Reshaping a nanobody against a Pseudomonas DUF7683 protein

A site built largely from polar loops poses a problem of exchange: whatever a binder covers gives up its water and needs a suitable partner in return. The site considered here, on a DUF7683 domain-containing protein from Pseudomonas, mixes such loops with short stretches of strand, and acidic side chains with aromatic ones. The binder is a 124-residue nanobody. All structures and binding outcomes here are computational estimates, and none has been measured.

Target sequence: MTVFRAGKAPLKFEIHGAPTNSDDAVFETKLPTLTTEMLMPIMDWQSEADAVHSYLLTQEQASAIERLTAIPLPKDLELYISCHC

Starting nanobody: QVQLVESGGGLVQAGGSLRLSCAASRRAPGVNNVAWFRQAPGKEREFVAKIRLSSGYTTYGDSVKGRFTISRDKGKNTVYLQMDSLKPEDTAVYYCAARHFISSSTSAESFSYWGQGTQVTVSS

The predicted pose of the binder on its target:
């Protein structure tokens, strides 16, 4: 099943956090106010096609997302941003 | 596009060692887990080892634990599998696989990118 449509079906984003010694996520949050357009400069994506992958956030990227969303993010986990449909 | 290229396979006597390499042909944005799988003739693909590229956290299949070591080249797009104390039962085609997300799942179906495979043959 295709979960997005070109130009009309915006991607929805979430963050998962995992400790460095386990692949099990212990933190997750949805980010309903974030759009691909807002994330492009933060993530330095070259096109909207990059948005469908999962990315480890740098400290700077995580801070920028906190400022945009007002959602606090843990600083003691590796944080990954990804889309969901 | 992520392309994975394995190297280092070959023929080795039981008790010997081999080192496999898995290199991405280009930068691999958003790849976070890399794994080795193997498939012997007539068998299903078997999970061998995986590594999280960011932390170096590793997980091993029970049949290779203590004998194989997965590692990464810091800052490079290369992952290694050091195989020690090889047995004839380790004979298989070894595949490098990658996915964008991290997970405790070891299912082959969760991996999106696959290399062509490299043959390892362990003679008795």

Numbering runs sequentially along each chain, without an antibody scheme. Mutations always belong to the binder, and each variant is built on the current lead, the best design so far. Initially that is the starting nanobody, which cannot be placed on the target with confidence.

The R52Y variant, set against the current lead, is predicted to be a weaker binder. It trades a positive charge in CDR2 for an aromatic ring, but neither design docks reliably, so contacts cannot explain the loss.

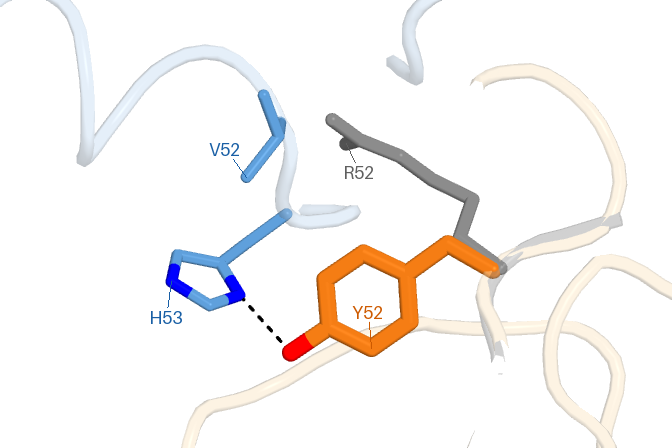
R52Y near target V52 and H53, with the old binder laid onto the new pose, the old side chain gray, the new one orange and target residues blue. These views use one predicted model apiece and draw its polar contacts as dashes; some don't hold up in repeat predictions, and the text doesn't count them.

For H100Y+S104K, the computed result is weaker binding. CDR3 gains a larger ring and a positive charge, yet the binding mode stays uncertain and neither mutation can be singled out.

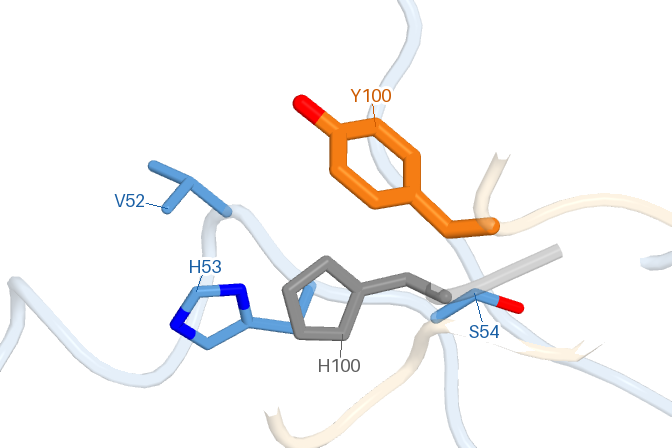
H100Y beside target V52, H53 and S54.

With S104R, the nanobody is expected to grip the target worse. There is still no dependable complex to inspect, though a positive charge at this position seems insufficient to exploit the target's acidity.

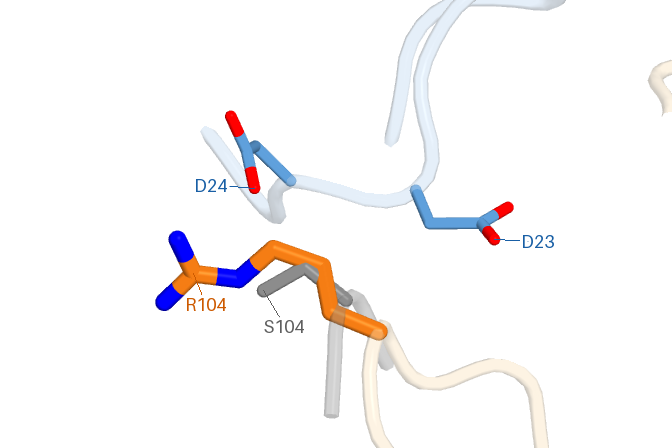
S104R beside target D23 and D24.

For Y57D, modelled binding is weaker than that of the current lead. A CDR2 aromatic becomes a carboxylate, which an acidic surface might repel, but without a settled pose that is conjecture.

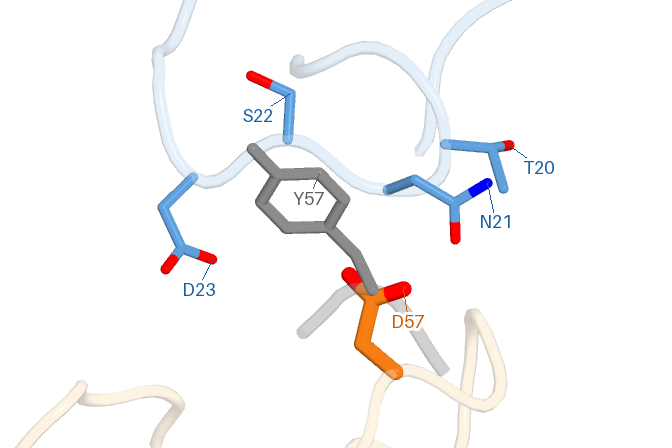
Y57D with target T20, N21, S22 and D23.

With S55N, the nanobody appears in the model to bind more tightly, and this variant becomes the current lead. A credible pose emerges, with the new CDR2 asparagine hydrogen-bonding to the backbone of target T20. An amide suits exposed loop backbone and plausibly helps seat CDR2, although the uncertain starting pose hides what serine was doing.

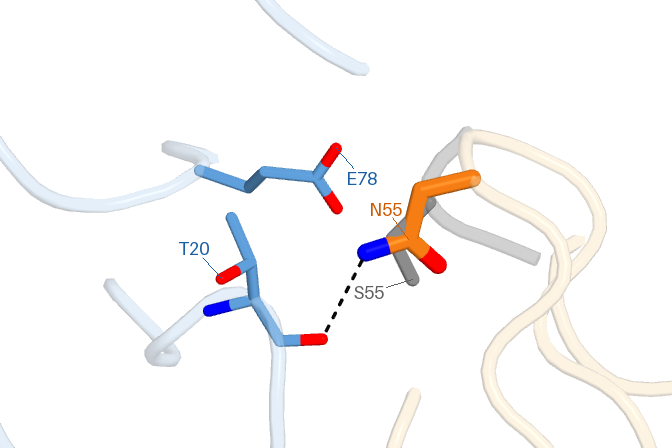
S55N with target T20 and E78.

When R52Y is made on this new lead, predicted engagement fades sharply. Binder R52 hydrogen-bonds to the backbone of target P19 and S22 and forms salt bridges with target D23 and E78. Tyrosine has neither the charge nor the spread of donors that a guanidinium offers, which probably explains why the defined pose disappears.

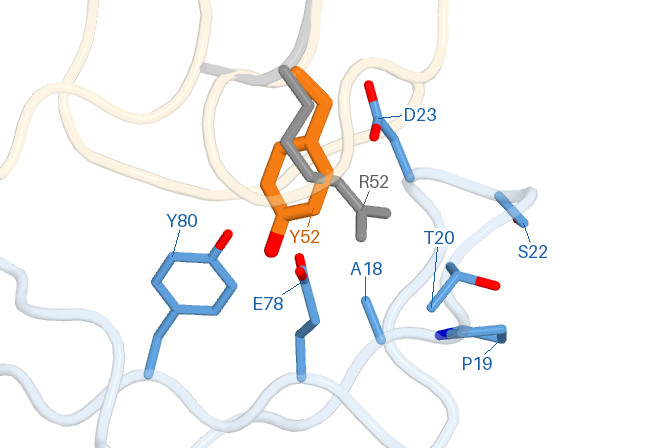
R52Y laid onto the earlier design's pose, among target P19, S22, D23 and E78.

The Y57V variant is predicted to be a far weaker binder than the current lead. Binder Y57 lies against target N21, S22 and D23 and hydrogen-bonds to the N21 backbone. Valine presumably is too short to cover that loop, has no hydroxyl to offer it, and leaves the complex poorly defined.

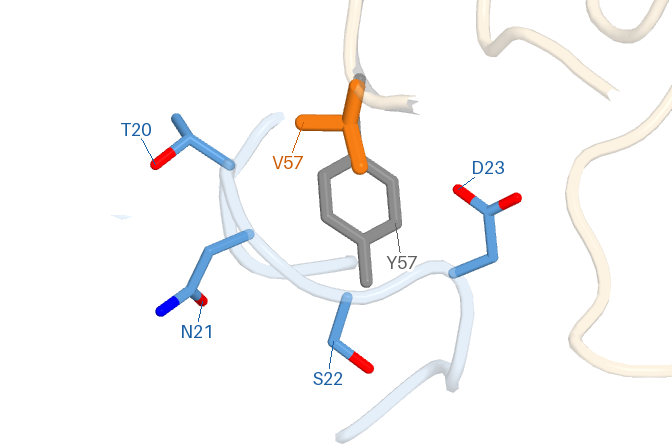
Y57V laid onto the earlier design's pose, along target T20 through D23.

H100G is computed to give tighter binding and is carried forward. The CDR3 histidine rests against target H53, whereas glycine only grazes target S54. Elsewhere, binder S104 gains a backbone-to-backbone hydrogen bond with target D23. Removing the ring may let CDR3 settle into a position worth more than the contact it surrenders.

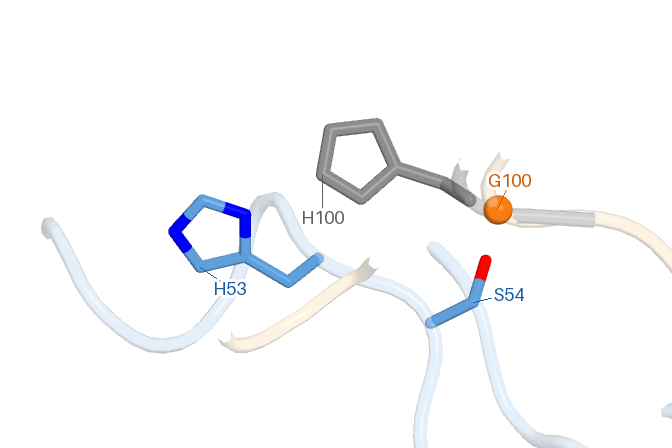
H100G beside target H53 and S54.

With N33Q+S107A, the nanobody is expected to grip better, and both mutations join the lead. In CDR1, N33 scarcely reaches target D23, while glutamine, longer by a methylene, hydrogen-bonds to it. CDR3 position 107 makes no persistent contact before or after. The added reach is an attractive explanation, but the pair is never separated.

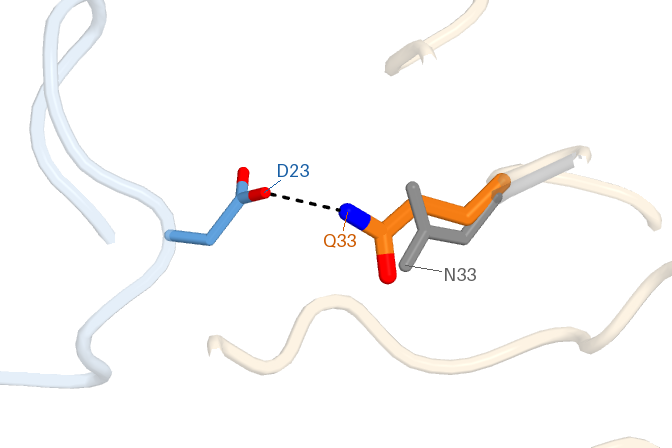
N33Q with target D23.

For N32Q, modelled binding is weaker than that of the current lead. Either amide at this CDR1 position hydrogen-bonds to the backbone of target S54 and sits against target Y80, so the contacts do not explain the difference. The longer chain may simply cost more to hold still.

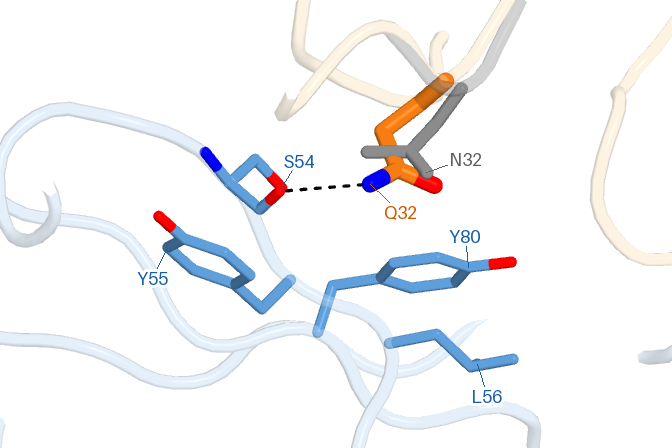
N32Q among target S54, Y55, L56 and Y80.

With G30L+S54A, the nanobody appears in the model to bind much less tightly. In CDR1, leucine leans on target H53, which glycine only brushes, and binder P29 picks up target Y55. In CDR2, however, binder S54 loses its hydrogen bonds to target E78 and Y80, leaving alanine in glancing contact with them and target L56. The missing hydroxyl is the likelier cause, though replacing glycine could also strain CDR1.

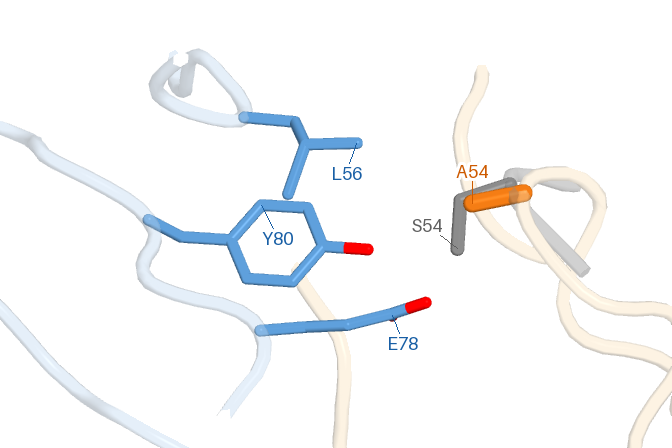
Binder mutation S54A beside target L56, E78 and Y80.

The N55Y+I102R variant's predicted engagement falls steeply, and no reliable pose remains. It removes both the CDR2 amide that bonds to the backbone of target T20 and the CDR3 isoleucine that lies against target D23 and Y80. Arginine near an aspartate sounds favorable, but either bulky replacement might fail to fit.

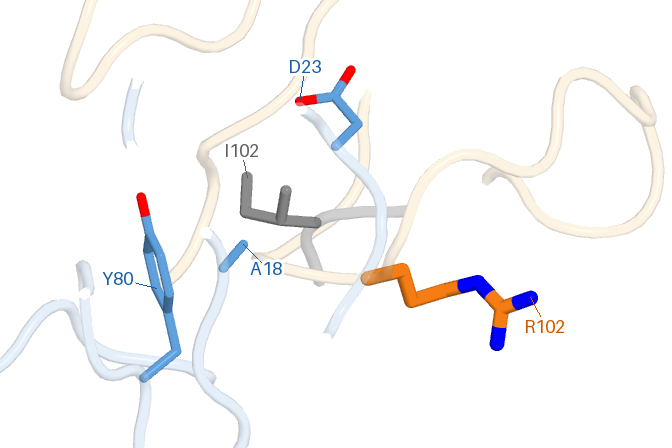
I102R laid onto the earlier design's pose, near target A18, D23 and Y80.

The N55D+S103G variant, set against the current lead, is predicted to be a much weaker binder. Aspartate loses the bond to target T20 and puts negative charge near target E78, while CDR3 position 103 only skims target D23 either way. Binder R52 gains a bond to the target T20 backbone, but binder Y57 loses its bond to target N21 and binder I102 its packing against target D23. Repulsion plausibly unsettles the interface, though a looser CDR3 may contribute.

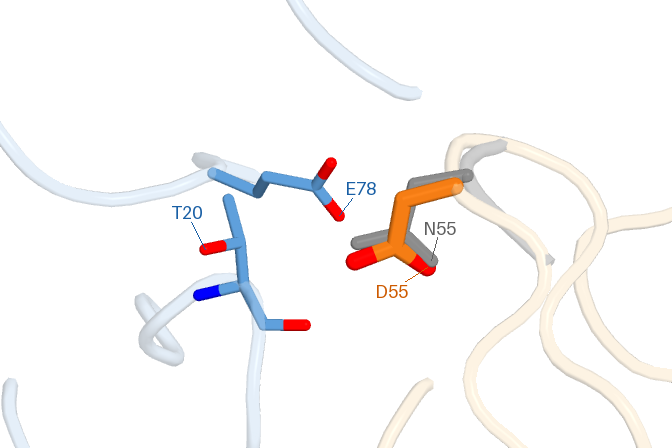
N55D with target T20 and E78.

For R52M+S103G, the computed result is far weaker binding, with no trustworthy placement on the target. Methionine keeps much of arginine's length but cannot supply its salt bridges or donate to the target backbone. Since binder S103 hardly meets target D23, and R52Y alone is also damaging, losing the arginine is the probable cause, although S103G is never tested alone.

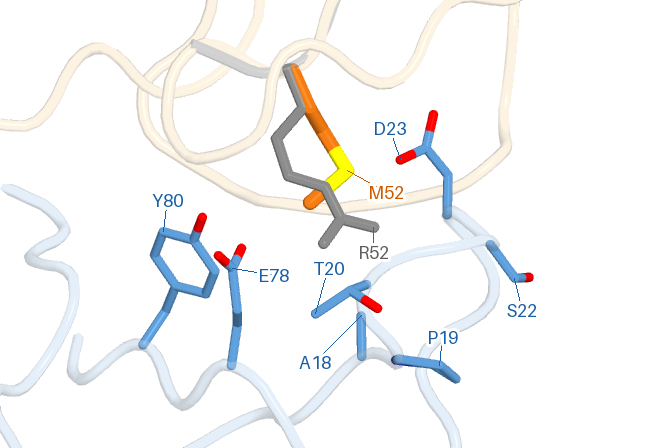
R52M laid onto the earlier design's pose, among target P19, S22, D23 and E78.

With F101A+Y113L, the nanobody is expected to grip better, making this the current lead. Both mutations remove CDR3 aromatics. Binder F101 just brushes target S54, and neither its replacement nor either residue at position 113 holds a lasting contact. Binder S104 even loses its packing against target D23, so the contacts leave this gain unexplained.

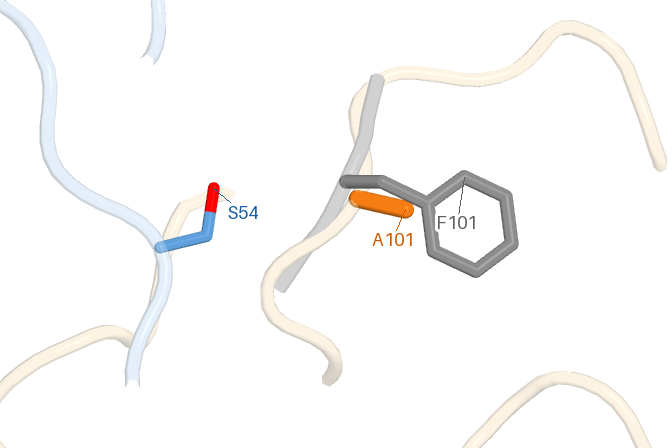
F101A near target S54.

For P29T+I102L, modelled binding is weaker than that of the current lead. Threonine in CDR1 keeps proline's contact with target H53 and adds target Y55. Leucine keeps target Y80 but lets go of target D23, against which binder S104 now rests again. Isoleucine's branching or proline's rigidity may matter more than the added contacts.

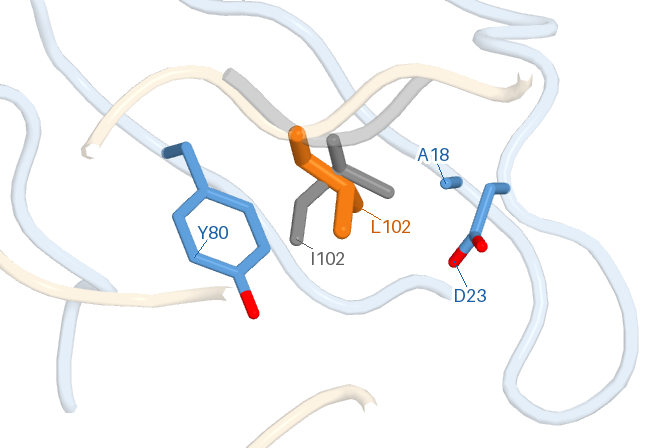
I102L with target A18, D23 and Y80.

With N32H+N55S, the nanobody appears in the model to bind less tightly. Histidine retains the bond to the target S54 backbone and the contact with target Y80, adding packing against target S54 and Y55. Serine rests on target T20 and still bonds to its backbone, so that bond does not require asparagine. Meanwhile binder R52 gains a bond to the same backbone, and binder Y57 loses its bond to target N21. A shift in how CDR2 sits could be responsible, but either mutation might cause it.

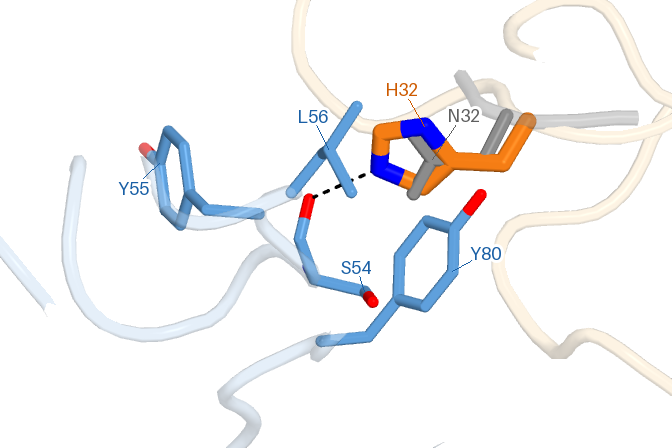
N32H among target S54, Y55, L56 and Y80.

The best design overall is N33Q+S55N+H100G+F101A+S107A+Y113L. It is predicted to bind far better than the start, with a confidently modelled interface.

Final sequence: QVQLVESGGGLVQAGGSLRLSCAASRRAPGVNQVAWFRQAPGKEREFVAKIRLSNGYTTYGDSVKGRFTISRDKGKNTVYLQMDSLKPEDTAVYYCAARGAISSSTAAESFSLWGQGTQVTVSS

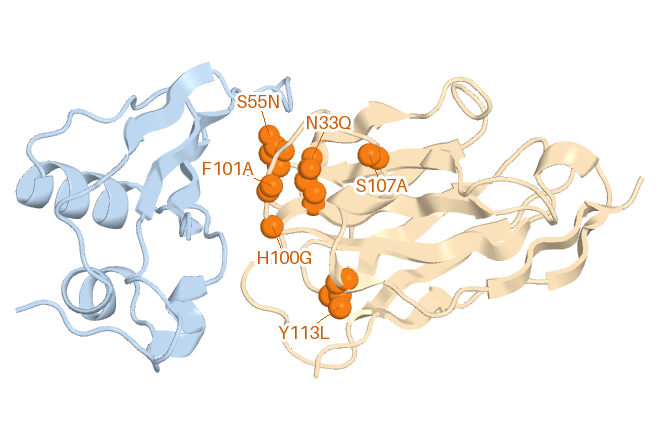
The whole final complex, with the target pale blue, the binder pale orange and side chains that differ from the start as orange spheres.

The predictions favor a binder that meets the target's P19 to D24 loop and nearby E78 with well-placed hydrogen-bond donors and positive charge. CDR2 carries much of this. It calls for arginine at 52 to join the loop backbone to target D23 and E78, tyrosine at 57 to cover the loop, a neutral amide at 55 for the target T20 backbone, and probably a small hydroxyl at 54 for target E78 and Y80. Binder K50, never varied, also forms a salt bridge with target D23.

In CDR1, the favored design has proline at 29 against target H53, asparagine at 32 by target S54 and Y80, and glutamine at 33 reaching target D23. In CDR3, it has glycine at 100, whose backbone bonds to target S54, isoleucine at 102 against target D23 and Y80, and serine at 104, bonding to the target D23 backbone and to target D24. Aromatics at binder positions 101 and 113 appear dispensable. The predictions argue against removing binder R52 or Y57, placing a carboxylate beside target E78, or enlarging side chains where a compact residue already makes the needed contact.